Substitutions in a minibinder against Mycobacteriales cysteine dioxygenase

The binder covers a patch of strands and neighbouring loops on a cysteine dioxygenase from Mycobacteriales, a surface that mixes hydrophobic side chains with charged ones. Every structure and binding effect here is computed, and none is measured.

Target sequence: MANENHHWFRKWLRFEPHDVIGEADDPYLLRWFVLPHNRLLKIYLHKFLRSDEDRALHDHPWWFFSWILKGEYLEHVPVDDPAAPSGVTGLRWRSRWSIAYRSADWTHRIQLLPDVAGREKPVWTLIITGPKLREWGFWCPKGWVHWRYFTHHNGCGEYA

Starting binder: MSKEEFEKELKEFKKKYPEFDIYESEGTNTLFFVRKDKTAALDVPDDILNEIIFFLKYAKIKR

In silico complex, binder last:
Amino acid sequence: MANENHHWFRKWLRFEPHDVIGEADDPYLLRWFVLPHNRLLKIYLHKFLRSDEDRALHDHPWWFFSWILKGEYLEHVPVDDPAAPSGVTGLRWRSRWSIAYRSADWTHRIQLLPDVAGREKPVWTLIITGPKLREWGFWCPKGWVHWRYFTHHNGCGEYA
Amino acid sequence: MSKEEFEKELKEFKKKYPEFDIYESEGTNTLFFVRKDKTAALDVPDDILNEIIFFLKYAKIKR
């Protein structure tokens, strides 16, 4: 495992993220490790810079608490109303100070709201997670695909 | 806006955009806007999206 805690304290002093997720020239998510990264309890400060652009919802490798510190976003989520058709996705809204607990197998897709210039407005969240207990991925029309497959194919690939 | 006015406006939305169904989660006071012809990717024109955001915010605050 790479040393994920390399320069942990200095990055905080400079307010540099400990991890940058997405394209190097157009990152999706900036991540700070509030605690030094470890296997048991992870606390992340996240800055979302882009929506989840794909049509597939994703699950997670761990349970998590999510707390919006600044901003708002829309979430594409499974609808849990028994009157709704099976497998449908609905739209809900989360705003500043919203707190949610989610199990690892819960799925969603985050959509940021545009500013007046049409650019996506960033959202800051605090995330608390437990240990990694499963592999995670995307629920494509033809089935679940691992996040590595999804990333490699820039989407659902053969499972579209 | 009263609860009655909100429900009236929601009925008008359903008439204006029959491609949407609306469901409610009792546990979270959350509305779900579901597009009948879509199952995963819910891409909505901006003007319709702004109306949906209004209902989502009102339901969360007033209920």
């Amino acid at each position: 495992m790479a040393n994920e805690n390399h320069h942990w304290f200095r990055k905080w002093l400079r307010f540099e993220p400990h991890d940058v997720i997405g394209e190097a020239d157009d990152p999706y998510l900036l991540r700070w490790f509030v605690l030094p990264h470890n296997r048991l309890l992870k606390i992340y400060l996240h800055k979302f810079l882009r929506s989840d652009e794909d049509r597939a919802l994703h699950d997670h490798p761990w349970w998590f608490f999510s707390w919006i510190l600044k901003g708002e976003y829309l979430e594409h989520v499974p609808v849990d109303d028994p009157a709704a058709p099976s497998g449908v996705t609905g739209l809900r809204w989360r705003s500043r100070w919203s707190i949610a607990y989610r199990s690892a197998d819960w799925t969603h897709r985050i959509q940021l709201l545009p500013d007046v210039a049409g650019r996506e407005k960033p959202v800051w969240t605090l995330i608390i997670t437990g240990p990694k207990l499963r592999e995670w991925g995307f629920w494509c029309p033809k089935g679940w695909v691992h996040w590595r497959y999804f990333t490699h194919h820039n989407g659902c690939g053969e499972y579209a | 806006m009263s609860k009655e006015e909100f429900e009236k406006e929601l009925k008008e939305f359903k008439k204006k955009y029959p491609e949407f169904d609306i469901y409610e989660s009792e546990g979270t006071n959350t509305l779900f806007f579901v597009r009948k012809d879509k199952t995963a990717a819910l891409d909505v024109p901006d003007d319709i999206l702004n109306e949906i955001i209004f209902f989502l915010k009102y339901a969360k605050i007033k209920r």

The binder's second strand pairs with the target backbone at L91, its first strand meets the target loop around D81, and its second helix lies over target L74 and W93. Each round makes substitutions in the reference, meaning the best binder so far, and is compared with it.

Round 1. Engineered into the starting binder, D47Y, L49K, I53E and K57D loosen predicted binding. No reliable pose emerges, so only the old contacts offer clues. Binder L49 and I53 both rest on target L74, where charges would probably be unwelcome, and K57D puts an acid where a lysine pairs with target E72. No single substitution can be blamed.

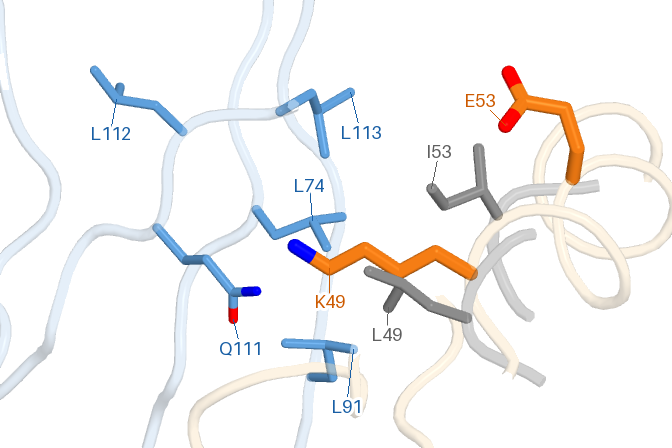
I53E and L49K, laid onto the earlier pose near target L74, L91 and L113, with old side chains gray, new ones orange and target residues blue. Each close-up shows one of several predicted models, with close polar atoms joined by dashes; only those that persist from model to model count as bonds in the text.

Round 2. Once Y23L, T30Q, F32Y and T39N are in the sequence, predicted affinity is about unchanged. Binder L23 keeps target A84 but gives up D81 and A83, Q30 only grazes target R92, and Y32 holds target V79 and R92 without V77. Position 39 stays marginal. The thinner contacts cost surprisingly little, but the reference stays.

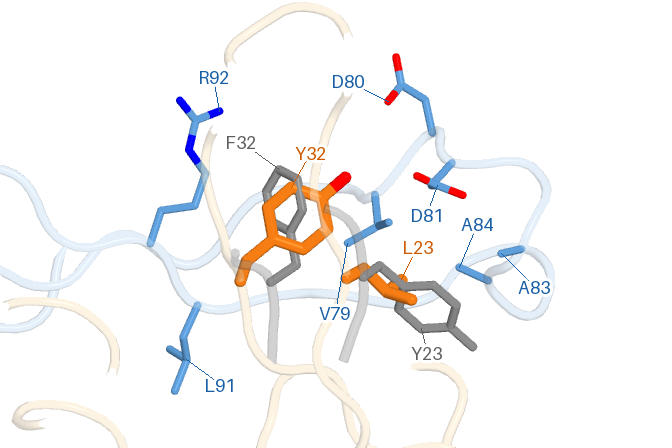
F32Y and Y23L beside target V79, D81, A84 and R92.

Round 3. Applied to the reference, E24Y and V34Q are predicted to be binding-neutral. Binder Y24 finds no lasting partner, while Q34 lies against target G87 and V88. The pose shifts, taking binder Y23 off the target loop but adding a backbone hydrogen bond from binder L31 to target L91. These may offset each other, and neither substitution is kept.

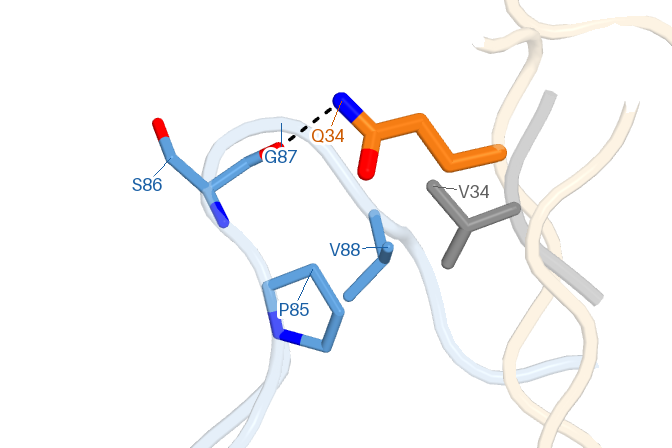
V34Q near target G87 and V88, with the old binder laid onto the new pose.

Round 4. Predicted binding improves after Y23F, G27K, V34L and D43E, and this becomes the reference. In a shifted pose, binder F23 adds target V79 to its loop contacts, L34 reaches target P85, and K27 forms a salt bridge with target D80. Binder S25 also gains a hydrogen bond to target D81. E43, however, loses the bridge to target R109 and sits near target acids D54 and E120. A better grip on the loop plausibly outweighs that.

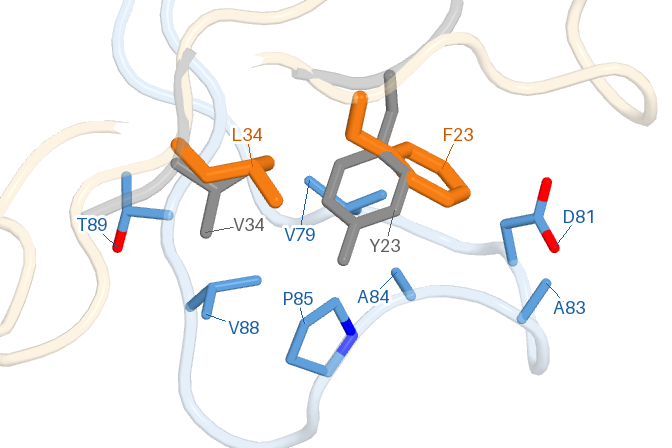
Y23F and V34L against target V79, D81, P85 and V88.

Round 5. The modelled interface after R35Y is far less stable, and no pose can be trusted. Binder R35 makes a backbone hydrogen bond with target T89, which tyrosine could in principle make too. The ring may fit poorly here, but the contacts do not settle it.

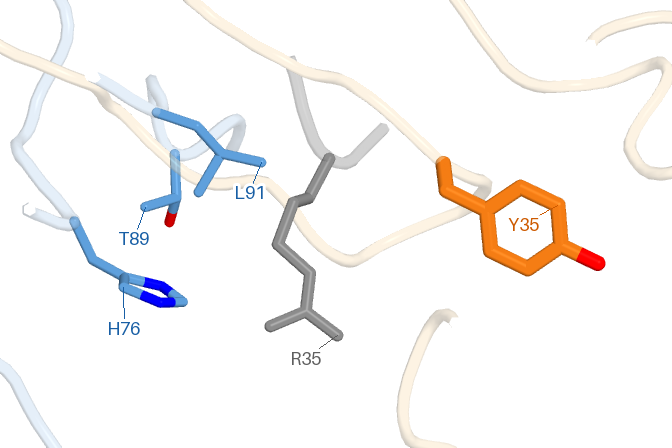
R35Y laid onto the earlier pose near target H76, T89 and L91.

Round 6. Engineered into the reference, L34Q greatly loosens predicted binding. Leucine sits against target P85 and V88, whereas glutamine leaves the placement uncertain. Since glutamine is tolerated in round 3, the need for a hydrophobic residue here probably depends on the pose and the surrounding sequence.

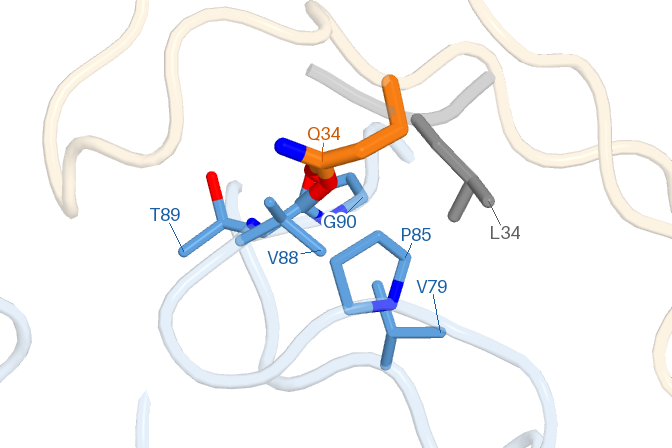
L34Q beside target V79, P85 and V88.

Round 7. Once F32Y and L56S are in, predicted affinity is higher, and both carry forward. Binder Y32 adds target V77 to its contacts with V79, G90 and R92. The small S56 releases target R92 but stays on W93, and binder I52 gains target L74. Binder E43 also moves clear of target E120. F32Y is part of the neutral round 2 as well, so neither substitution earns the credit alone.

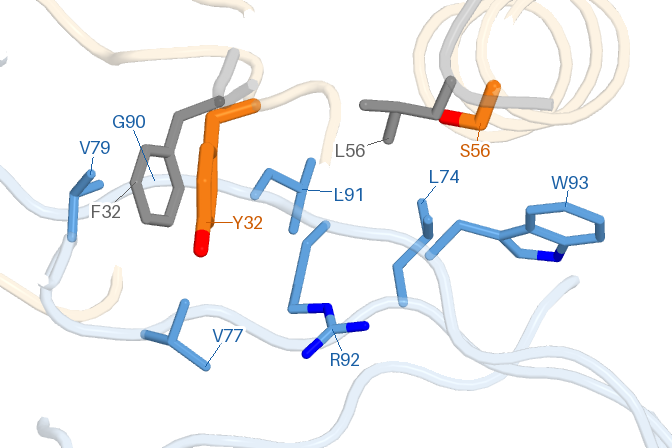
F32Y and L56S with target V77, V79, R92 and W93.

Round 8. Applied to the reference, L31R strongly disfavors binding in the prediction and yields no dependable pose. Binder L31 only brushes target L91 and R92, so direct contacts explain little. The leucine may support the binder's own fold, which a charged side chain could upset.

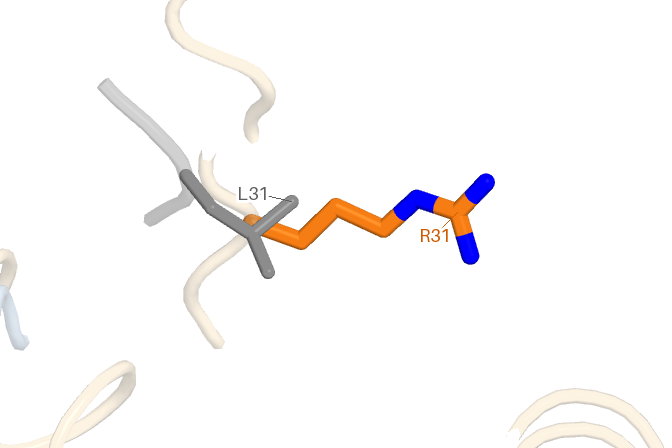
L31R laid onto the earlier pose, with no target residue close enough to draw.

Round 9. Predicted binding improves after I53V, which joins the reference. Valine is one carbon smaller yet touches the same target residues, L74, W93 and L113. Elsewhere, binder A40 gains a backbone hydrogen bond to target R109, although binder R35 also approaches that positive charge. The smaller hydrophobic side chain may let the binder settle more comfortably.

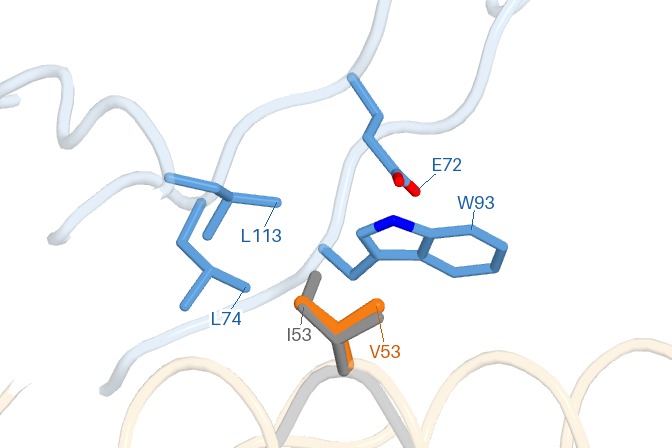
I53V among target L74, W93 and L113.

Round 10. The modelled interface after A40I is less stable. Alanine tucks against target L57 and H76 while its backbone bonds to R109. Isoleucine exchanges all that for contact with target T89, and binder R35 loses its backbone bond to T89. The spot appears too tight for a bulky, branched residue.

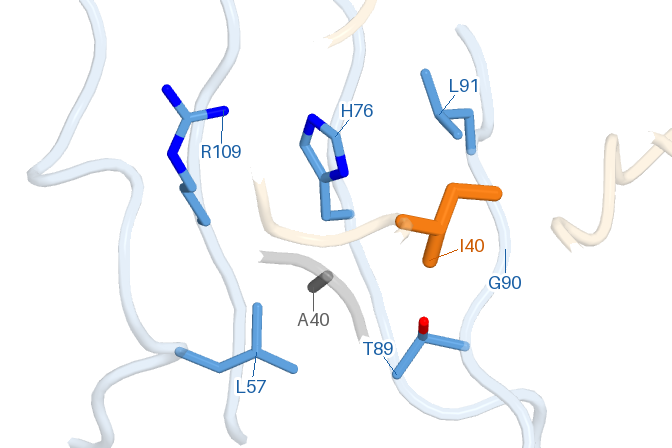
A40I near target L57, H76, T89 and R109.

Round 11. Engineered into the reference, L49A roughly preserves predicted binding and is not kept. Leucine lies on target L74 and Q111, which alanine hardly reaches. Binder A40 loses target L57 and R109, but binder A41 picks up target L57 and H76, and binder R35 gains target L91. That rearrangement may compensate.

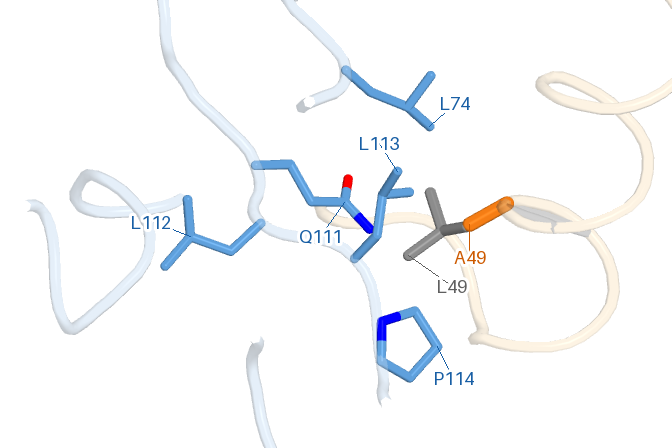
L49A facing target L74, Q111 and L113.

Round 12. Once S25N, R35I, N50Q and I52A are in, predicted affinity is much lower. Binder N25 still hydrogen-bonds to target D81, I35 keeps the backbone bond to target T89, and Q50 gains one to the backbone of target P114. However, A52 no longer reaches target L91, binder F20 leaves it too, and the salt bridge from binder K27 to target D80 disappears. Those losses plausibly dominate.

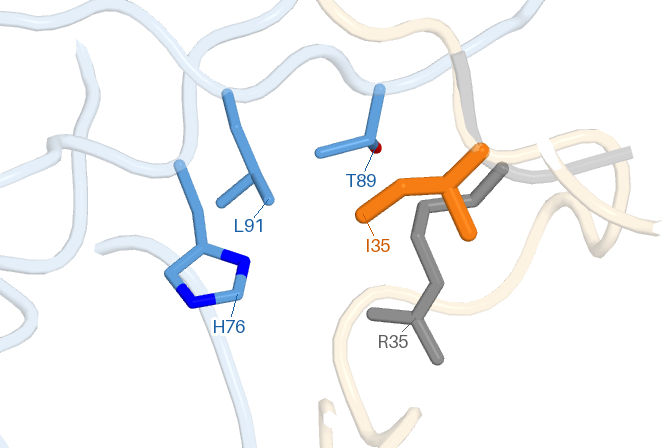
R35I beside target H76, T89 and L91.

Round 13. Applied to the reference, E26W and I52V are predicted to disfavor binding strongly. Binder W26, like the glutamate, just skims target D81. I52 spans target L74 and L91, but valine reaches only L91, and binder R35 loses its backbone bond to target T89. Together with round 12, this suggests that position 52 needs isoleucine's reach, though neither round isolates it.

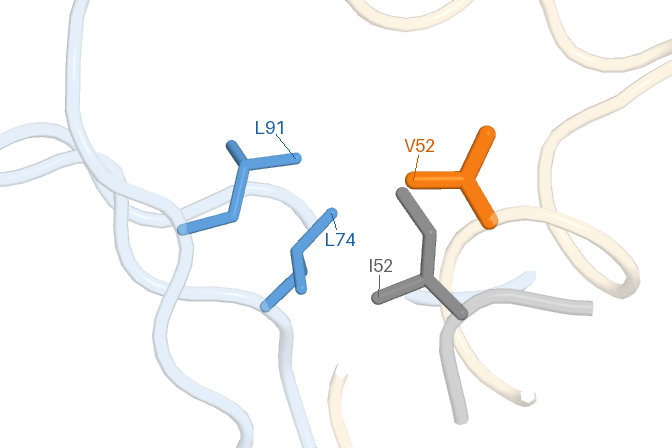
I52V with target L74 and L91.

Round 14. Predicted binding is reduced after F23Y, L34H, E43L and V44I. Binder Y23 swaps target A83 for P85, while H34 leaves P85 for target V88 and a hydrogen bond to the T89 backbone. L43 finds no partner, and I44 gains target L91. Meanwhile binder S25 loses target D81 and binder F20 loses L91, which the new contacts apparently fail to repay.

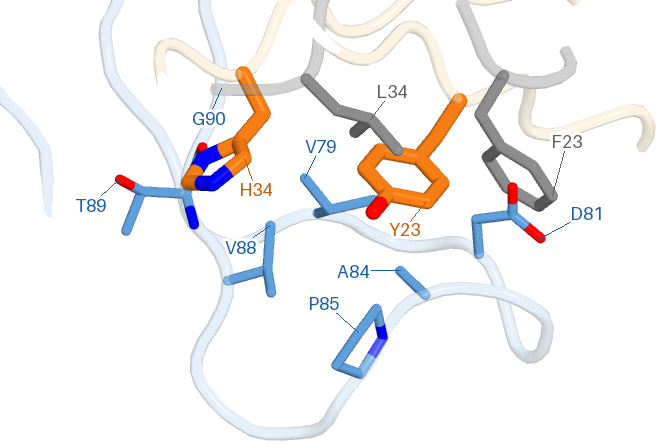
F23Y and L34H near target V79, D81, P85, V88 and T89.

Round 15. The modelled interface after K27D and A41S is less stable. Binder K27's salt bridge to target D80 gives way to an aspartate near target D81, and S41 loses alanine's contact with target R55. Repulsion from the acidic loop is a likely cause, though the serine may contribute.

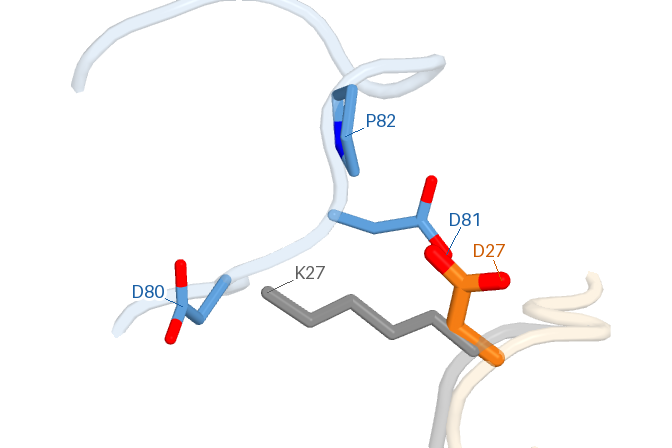
K27D beside target D80, D81 and P82.

Round 16. Engineered into the reference, F33V and D46N greatly loosen predicted binding. Binder V33 touches target L91 but lacks F33's backbone hydrogen bond to it, and N46 slips away from target P114. Binder F23 also loses target V79. Disturbed strand pairing may be responsible, and a restored salt bridge from binder E43 to target R109 is not enough to offset the losses.

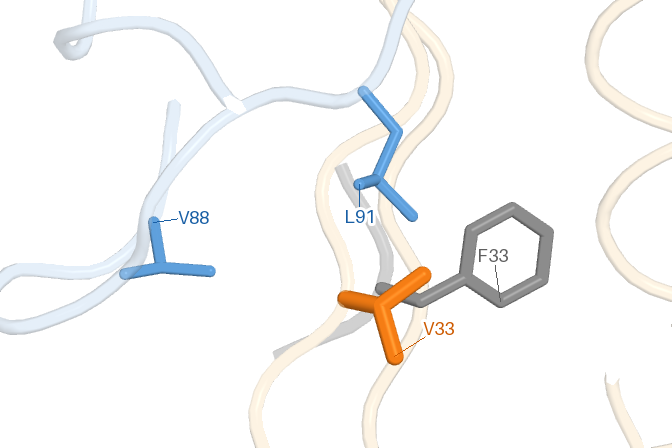
F33V near target V88 and L91, with the old binder laid onto the new pose.

Round 17. Once L34M and S56T are in, predicted affinity is much lower. Binder M34 moves from target P85 to V79 and V88, and T56 scarcely meets target W93. Binder T30 loses target R92, and binder R35 loses its backbone bond to target T89. Both side chains change only modestly, yet together they seem to unsettle the paired strands.

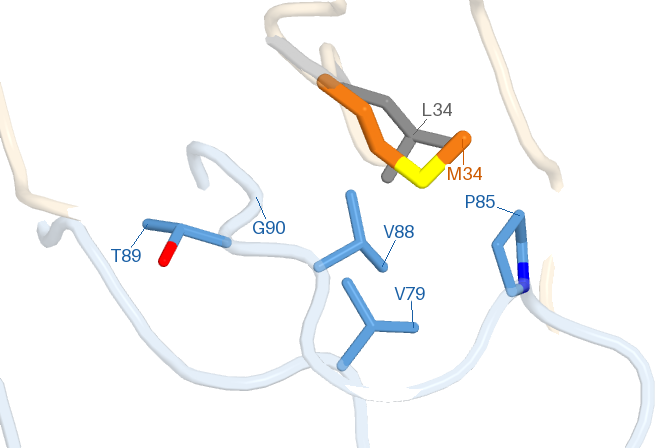
L34M among target V79, P85 and V88.

The best design overall comes from round 9. It carries Y23F, G27K, F32Y, V34L, D43E, I53V and L56S, and is predicted to bind far better than the start, with a confidently modelled interface.

Final binder: MSKEEFEKELKEFKKKYPEFDIFESEKTNTLYFLRKDKTAALEVPDDILNEIVFFSKYAKIKR

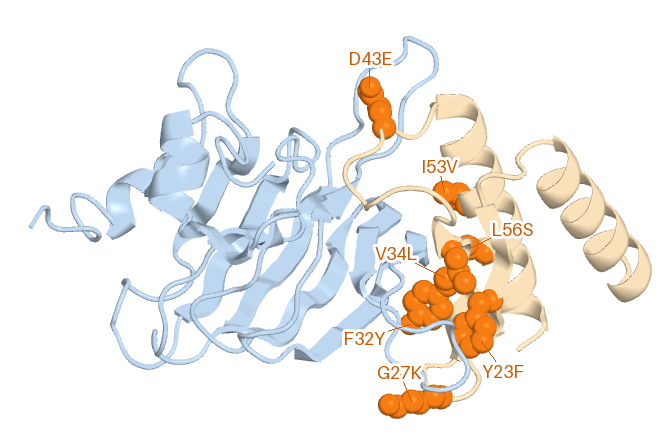
The final complex, with the target pale blue, the binder pale orange and the substituted side chains as orange spheres.

For this target, the predictions favor a binder strand whose backbone pairs at F33 and R35 with target L91 and T89, with an aromatic residue at 32 over target V77, V79 and R92. Along the target's D80 to P85 loop, they favor phenylalanine at binder position 23, a hydrogen-bonding serine at 25, a positive charge at 27 and leucine at 34. On the binder helix, they favor isoleucine at 52 across target L74 and L91, the smaller valine at 53, serine at 56 against target W93, and lysine at 57 opposite target E72. Binder position 49 tolerates alanine.

The clearest things to avoid, each tested alone, are arginine at binder position 31, glutamine at 34 in the later pose, tyrosine at 35 and isoleucine at 40. On weaker evidence from combined substitutions, the predictions also disfavor shortening position 52, placing charges over target L74, and facing target D80, D81 or E72 with an acid.